# Mutating a nanobody against a DUF4249 family protein

The target was a DUF4249 family protein from a Gemmatimonadota bacterium. The nanobody's site spanned strands and neighbouring loops, where glutamates lay among hydrophobic side chains. Every structure and outcome here was computed, and none was measured.

Target sequence: MTINKARLVRNYTVSLVLLISGGCTVTDLPESATVTVEATAPANLALVVSTRFRTVGNETVFNYADTIQVTGDYTQDFALNEEARISATLINNGELPEVVRLAVSVDGKVMFDQPWILGVGESLPFIYRWTISDRGVG

Starting nanobody: QVQLVESGGGLVQPGGSLRLSCAASGFTFSNNLDIWVRQAPGKGPEWIAYIYEDYIDFRDDSTKGRFTISRDNAKNTLYLQMTSLKPEDTALYYCARRDEDDRGKEYRGPGTQVTVSS

The two are predicted to dock like this:
Amino acid sequence: MTINKARLVRNYTVSLVLLISGGCTVTDLPESATVTVEATAPANLALVVSTRFRTVGNETVFNYADTIQVTGDYTQDFALNEEARISATLINNGELPEVVRLAVSVDGKVMFDQPWILGVGESLPFIYRWTISDRGVG
Amino acid sequence: QVQLVESGGGLVQPGGSLRLSCAASGFTFSNNLDIWVRQAPGKGPEWIAYIYEDYIDFRDDSTKGRFTISRDNAKNTLYLQMTSLKPEDTALYYCARRDEDDRGKEYRGPGTQVTVSS
Repeated sequence: MTINKARLVRNYTVSLVLLISGGCTVTDLPESATVTVEATAPANLALVVSTRFRTVGNETVFNYADTIQVTGDYTQDFALNEEARISATLINNGELPEVVRLAVSVDGKVMFDQPWILGVGESLPFIYRWTISDRGVG
Repeated sequence: QVQLVESGGGLVQPGGSLRLSCAASGFTFSNNLDIWVRQAPGKGPEWIAYIYEDYIDFRDDSTKGRFTISRDNAKNTLYLQMTSLKPEDTALYYCARRDEDDRGKEYRGPGTQVTVSS
């Protein structure tokens, strides 16, 4: 029996099978992330997203990454794999500073929400990695 | 309707000063990113400085020490005070605005010419 982070569903189904319930470990990996960009059109932004990467020293090395051209408001869902991580970086490839907002939620929980004035050639990065502290007790 | 109009350019000797103005009409001056941009002959546009709420920043240190950006919201006017002008400052100077209240709109003025020469 898999118990998710929000114990609400388990309150009424677990009591039925108490006989077979030895010790249960609650482990839930997040399944999806939503990346949202707000920007004033026309913008010339690149959104670089990866769900499979590693950190070597101060650098992030992607096994792969999607680069998405963003000209204004944009949102997309990304399925997370067994590594339960996502990197999202917003880059201003335009000629003028841009007022932007980058937001990342994981399974509906906001993990990052940053308004920013993104200078020419500047990057606004965010990395999420699931850890045991993200496992809810409720 | 919505309009940005620059003024204050002209011919000035090296070491001189100019104050550029960008008068805005047709909209409210709240929560806008206002940018001074210059374009020298044969070059692409180069942003100089911006103001957003209380934040001010400059593209590089050379102009930061010589130029000052300010905004008078009551007059709907953006300013660029330039001092210690050099021949390499010769360019068409214009203001650009990204209106946070109408996201999808970028406004640019026609510009005012600054020429620094003996």

Numbering is sequential along each chain, not by an antibody scheme. Initially, the nanobody's framework and its CDR1 and CDR2 loops covered a patch around target Leu96, Pro97, Val99 and Ile117. Its CDR3 loop supplied salt bridges, from Arg98 to target Glu98 and from Arg103 to target Glu38 and Asp73. Each trial was made from, and compared with, the best design so far, called the working design.

## Trial 1: p.Tyr50Ile + p.Arg98Leu + p.Gly104Met

The mutations p.Tyr50Ile + p.Arg98Leu + p.Gly104Met gave a poorer predicted binder and were dropped. Binder Tyr50 had rested on target Pro97 and Ile117, while binder Gly104 only grazed the surface. No reliable pose emerged, but leucine could reproduce neither Arg98's salt bridge nor its hydrogen bond to the backbone of target Pro42.

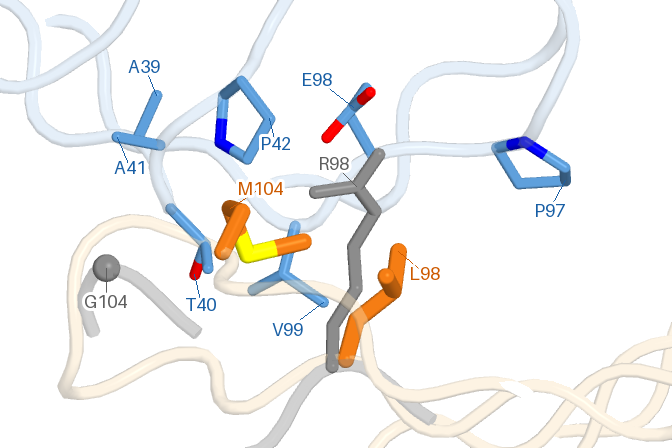
Binder p.Arg98Leu + p.Gly104Met on the earlier pose near target Pro42 and Glu98, with old side chains gray, new ones orange and target residues blue. Dashes in these pictures mark polar contacts in a single prediction; a bond that most other predictions lack is treated as absent in the text.

## Trial 2: p.Asp57Lys + p.Arg98Leu + p.Arg103Lys

Predicted affinity decreased with p.Asp57Lys + p.Arg98Leu + p.Arg103Lys, so the starting design stayed. Asp57 in CDR2 had no stable contact to lose, whereas both binder arginines had paired with target acids. The variant's placement was uncertain, though removing the charge at binder position 98 was again a plausible cost.

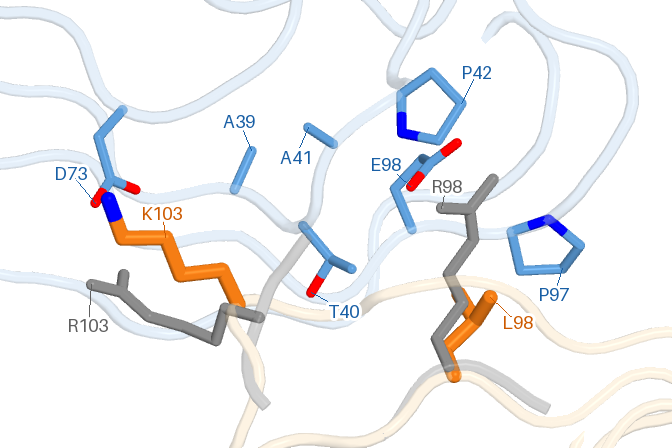
Binder p.Arg98Leu + p.Arg103Lys on the earlier pose, with target Asp73 and Glu98.

## Trial 3: p.Asn32Ser + p.Arg98Lys

With p.Asn32Ser + p.Arg98Lys, predicted affinity increased greatly, and this became the working design. Binder Lys98 kept the salt bridge to target Glu98 and, in place of arginine's hydrogen bond, lay against target Thr40 and Leu96. Position 32 in CDR1 made no lasting contact before or after. The slimmer cation may have fitted better, although the mutations were never separated.

Elsewhere, binder Glu100 gained contact with target Val99, and binder Trp47 left target Val120. In this model, binder Arg103 and Glu106 both formed backbone hydrogen bonds with target Ala41.

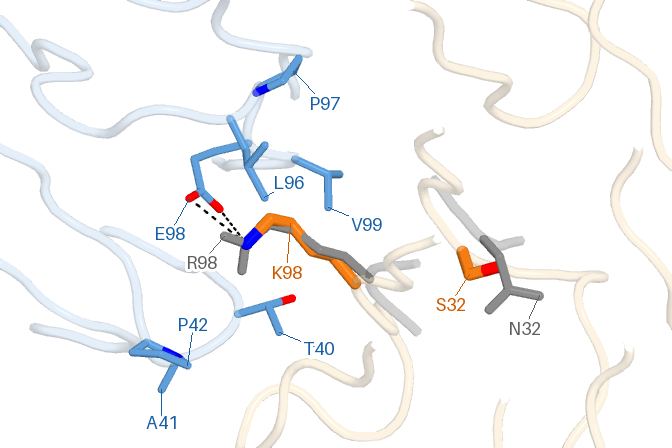
Binder p.Asn32Ser + p.Arg98Lys, with target Thr40, Leu96 and Glu98.

## Trial 4: p.Glu100Leu + p.Arg103Lys

The modelled interface deteriorated with p.Glu100Leu + p.Arg103Lys, and the pair was set aside. Leucine touched target Val99 as glutamate had. Binder Lys103 kept the bridge to target Asp73 but lost the one to Glu38, and its backbone bond moved from target Ala41 to Thr40. The pose shifted, costing binder Leu33 and Tyr52 some packing.

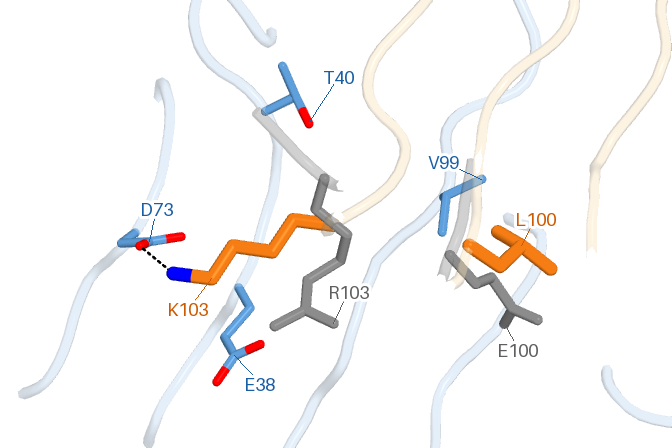
Binder p.Glu100Leu + p.Arg103Lys near target Glu38, Asp73 and Val99, with the old binder laid onto the new pose.

## Trial 5: p.Lys105Thr + p.Glu106Phe

The CDR3 pair p.Lys105Thr + p.Glu106Phe made a far poorer predicted binder and was discarded. Binder Lys105 had only brushed target Thr40 and Ala41, while binder Glu106 bonded to Ala41 through its backbone. No dependable pose was found. A bulky ring might have disturbed the loop shape supporting that bond.

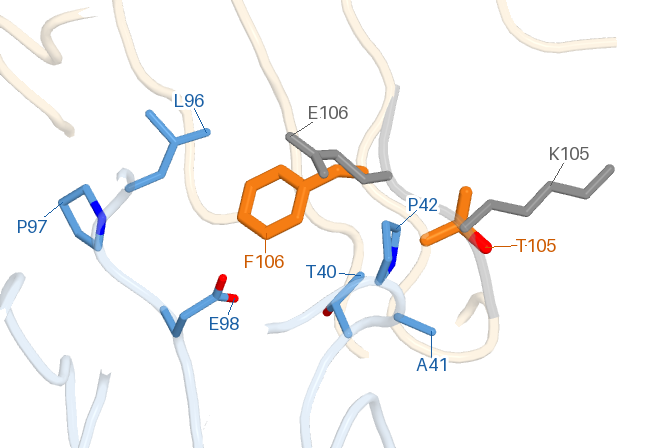
Binder p.Lys105Thr + p.Glu106Phe on the earlier pose, beside target Thr40, Ala41 and Pro42.

## Trial 6: p.Glu100Leu + p.Glu106Phe

Predicted affinity fell sharply with p.Glu100Leu + p.Glu106Phe, leaving the working design unchanged. The replaced glutamates had contacted target Val99 and Ala41, respectively, and the variant could not be placed reliably. Suspicion fell on the phenylalanine, shared with the previous trial.

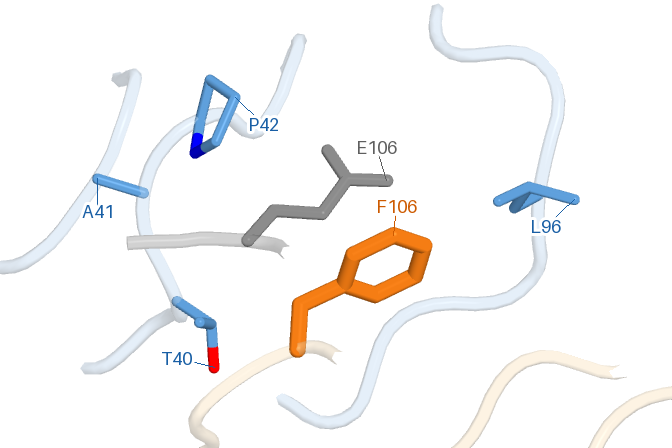
Binder p.Glu106Phe, with target Ala41, Pro42 and Leu96.

## Trial 7: p.Glu100Leu + p.Asp102Asn + p.Lys105Thr

After p.Glu100Leu + p.Asp102Asn + p.Lys105Thr, predicted affinity was about the same, and the mutations were not adopted. Binder position 100 still met target Val99, while binder 102 remained unengaged and 105 marginal. Tolerance of Leu100 and Thr105 here strengthened the case against Phe106.

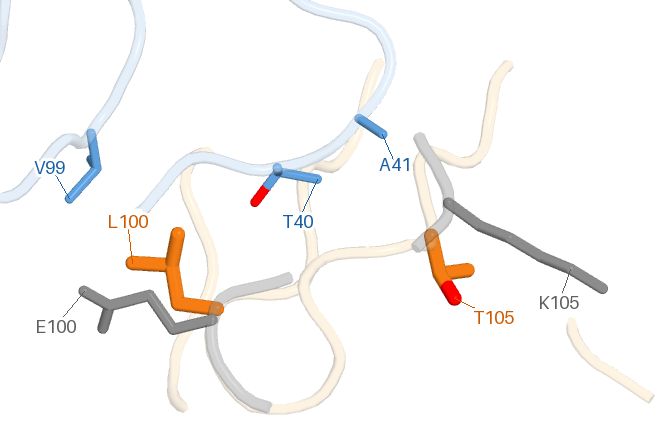
Binder p.Glu100Leu + p.Lys105Thr, with target Thr40, Ala41 and Val99.

## Trial 8: p.Glu100Leu + p.Arg103Lys + p.Glu106Phe

Combining p.Glu100Leu + p.Arg103Lys + p.Glu106Phe produced a much poorer predicted binder, which was dropped. Both binder residues that had bonded to target Ala41 were replaced. That may have unsettled CDR3, but there was no trustworthy pose to confirm it.

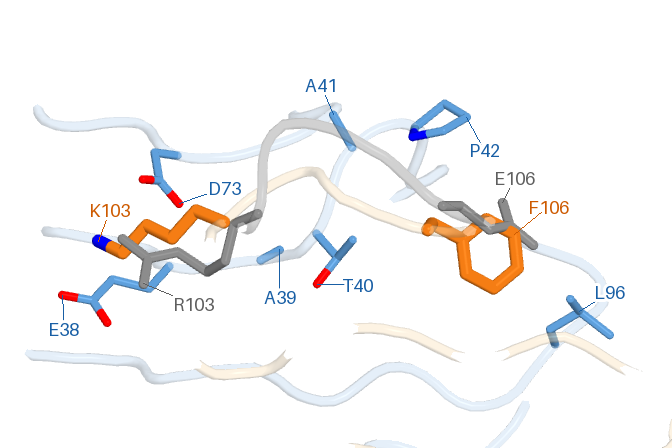
Binder p.Arg103Lys + p.Glu106Phe on the earlier pose, with target Glu38, Ala41 and Asp73.

## Trial 9: p.Glu53Gln + p.Glu100Leu

Under p.Glu53Gln + p.Glu100Leu, the modelled interface deteriorated, so the working design stood. Position 53 in CDR2 had no persistent contact either way, and binder Leu100 stayed on target Val99. The pose moved, adding hydrogen bonds but removing some packing by binder Leu33, Tyr52 and Lys98. The mutated residues' own contacts did not explain the shift.

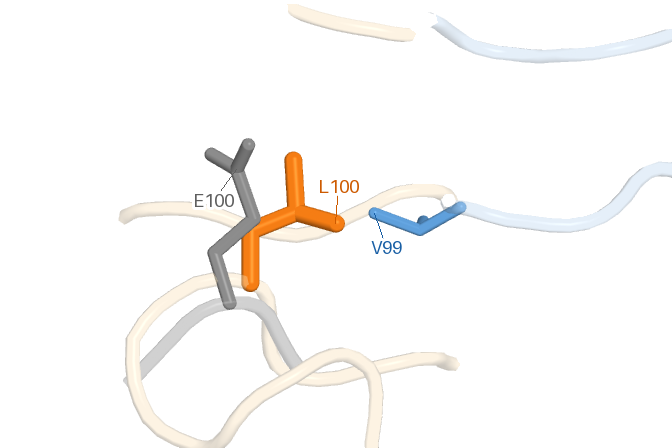
Binder p.Glu100Leu beside target Val99, with the old binder laid onto the new pose.

## Trial 10: p.Phe58Ser + p.Arg103Phe

A large decrease in predicted affinity followed p.Phe58Ser + p.Arg103Phe, and neither was kept. Binder Phe103 lay against target Glu38, Val99, Val100 and Arg101, but arginine's salt bridges and backbone bond were gone. The new packing apparently did not compensate. Binder position 58 stayed out of steady contact, though it could have acted indirectly.

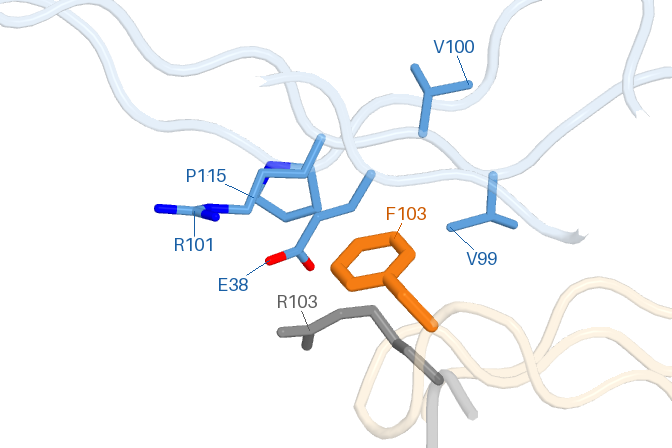
Binder p.Arg103Phe near target Glu38, Val99 and Arg101, with the old binder laid onto the new pose.

## Trial 11: p.Asp57Gly + p.Arg103Lys

The variant p.Asp57Gly + p.Arg103Lys was a far poorer predicted binder and went no further. Its pose was unresolved. Glycine may have loosened CDR2 without adding a contact, while lysine may not have maintained arginine's hold on target residues Glu38 to Ala41.

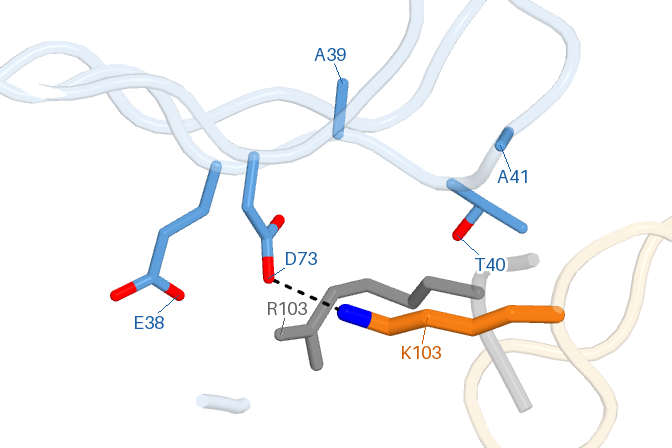
Binder p.Arg103Lys, with target Glu38, Ala41 and Asp73.

## Trial 12: p.Ile35Tyr + p.Arg103Phe + p.Lys105Gln

Predicted affinity dropped steeply with p.Ile35Tyr + p.Arg103Phe + p.Lys105Gln, and the set was discarded. Without a reliable pose, the causes remained tentative. Tyrosine might have crowded target Leu96, where binder Ile35 had rested, and phenylalanine could not form Arg103's salt bridges.

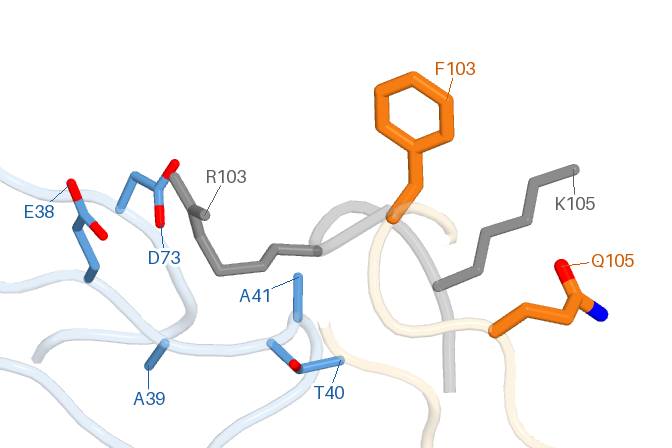
Binder p.Arg103Phe + p.Lys105Gln, with target Glu38, Thr40 and Asp73.

## Trial 13: p.Asp57Lys + p.Glu100Leu + p.Arg103Lys

Together, p.Asp57Lys + p.Glu100Leu + p.Arg103Lys gave a better predicted binder, which became the working design. In a shifted pose, binder Lys57 formed a new salt bridge with target Glu122, which aspartate would tend to repel. Binder Leu100 spread across target Glu38, Ala39, Val99 and Val100, a largely nonpolar surface suited to leucine. Binder Lys103 no longer held the target and Tyr52 left target Val99, but binder Gly104 gained a backbone bond to target Ala41.

Context mattered. The same sequence had lost ground with Asp57 in trial 4, and Lys57 with Lys103 had not rescued trial 2. The new bridge probably favoured a pose in which leucine's packing could stand in for Arg103.

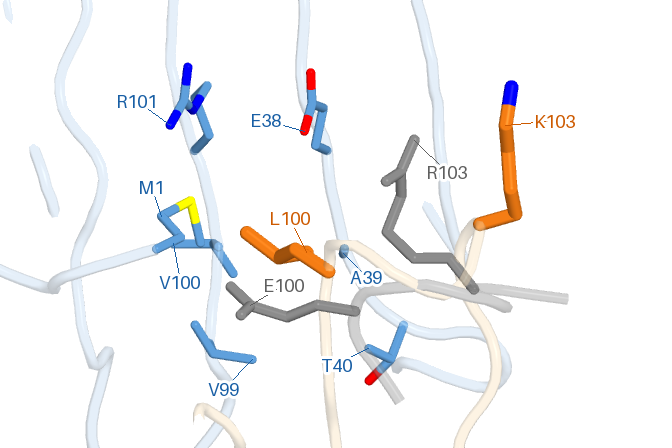
Binder p.Glu100Leu + p.Arg103Lys, with target Glu38, Ala39, Val99 and Val100.

## Trial 14: p.Leu100Asn + p.Asp101Leu

The modelled interface deteriorated badly with p.Leu100Asn + p.Asp101Leu, so both were dropped. Polar binder Asn100 disengaged, and Leu101 took over the same target patch from a previously idle position. Binder Tyr52 regained target Val99, but binder Glu106 lost its bond to target Ala41, suggesting that moving the leucine along had distorted CDR3.

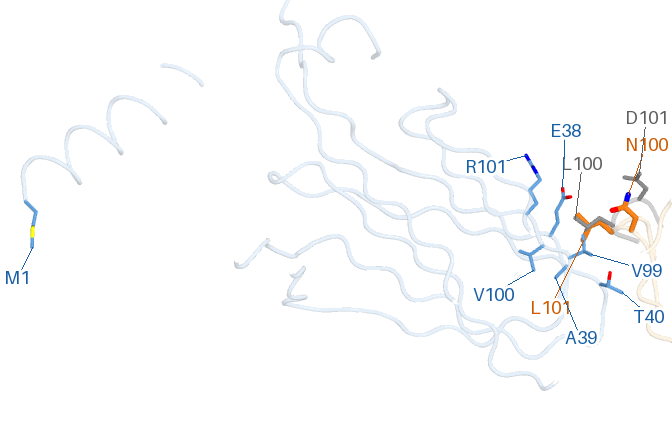
Binder p.Leu100Asn + p.Asp101Leu, with target Glu38, Ala39, Val99 and Val100.

## Trial 15: p.Glu53Asp + p.Lys98Glu

With p.Glu53Asp + p.Lys98Glu, predicted affinity decreased greatly, and the working design stayed. Binder Glu53 had lacked a stable partner, but Lys98 had paired with target Glu98. Repulsion between the two acids was the likeliest explanation, although the variant had no clear pose.

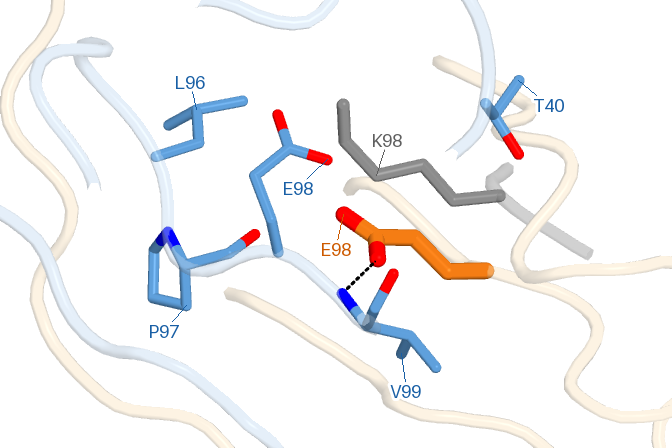
Binder p.Lys98Glu, with target Thr40, Leu96 and Glu98.

## Trial 16: p.Tyr55Pro + p.Leu100Glu

The pair p.Tyr55Pro + p.Leu100Glu yielded a much poorer predicted binder and was not retained. Its placement was uncertain. Glutamate had been acceptable at binder position 100 alongside Arg103, but here it replaced a leucine lying against acidic target Glu38. Proline could also have bent CDR2, even though Tyr55 had made no lasting contact.

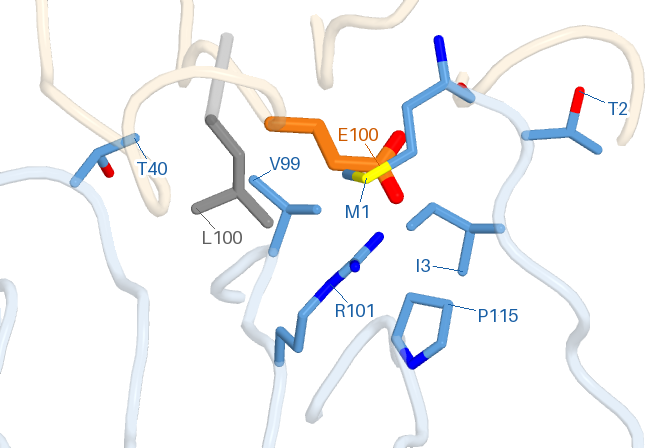
Binder p.Leu100Glu on the earlier pose, with target Thr40, Val99 and Arg101.

## Trial 17: p.Tyr52Met + p.Lys98His + p.Lys105Thr

Introducing p.Tyr52Met + p.Lys98His + p.Lys105Thr lowered predicted affinity sharply, and the working design was kept. No convincing pose emerged. Methionine removed the ring that had rested on target Ile117, and histidine, shorter than lysine and mostly neutral, probably could not sustain the bridge to target Glu98.

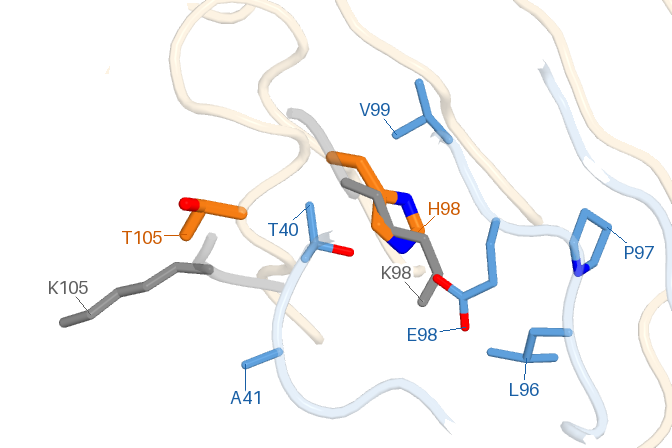
Binder p.Lys98His + p.Lys105Thr on the earlier pose, with target Thr40, Leu96 and Glu98.

## The final design

The best design came from trial 13 and carried p.Asn32Ser + p.Asp57Lys + p.Arg98Lys + p.Glu100Leu + p.Arg103Lys. It was a far better predicted binder than the start, with an interface modelled at moderate confidence.

Final nanobody: QVQLVESGGGLVQPGGSLRLSCAASGFTFSNSLDIWVRQAPGKGPEWIAYIYEDYIKFRDDSTKGRFTISRDNAKNTLYLQMTSLKPEDTALYYCARKDLDDKGKEYRGPGTQVTVSS

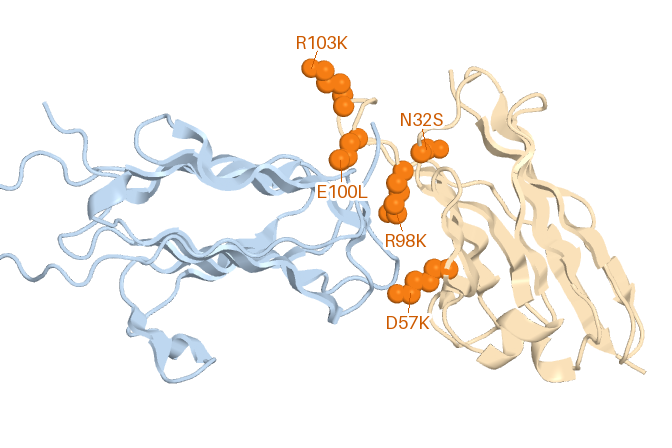
The final complex, with the target pale blue, the binder pale orange and side chains that differ from the start as orange spheres.

## What this target wants from a binder

The predictions favoured hydrophobic packing flanked by positive charges. Binder Leu33, Val37, Trp47, Tyr50 and Tyr52 covered target Leu96, Pro97, Val99 and Ile117. Lysine at binder position 98 paired with target Glu98, and lysine at 57 with target Glu122. Alongside Lys57, leucine at binder position 100 suited the patch around target Ala39 and Val100, while the backbones of binder Gly104 and Glu106 held target Ala41.

The predictions disfavoured variants with leucine, histidine or glutamate at binder position 98, phenylalanine at 103 or 106, or the leucine moved from 100 to 101, although each came with other mutations. Replacing binder Arg103 was favoured only when Lys57 and Leu100 were both present to supply other contacts.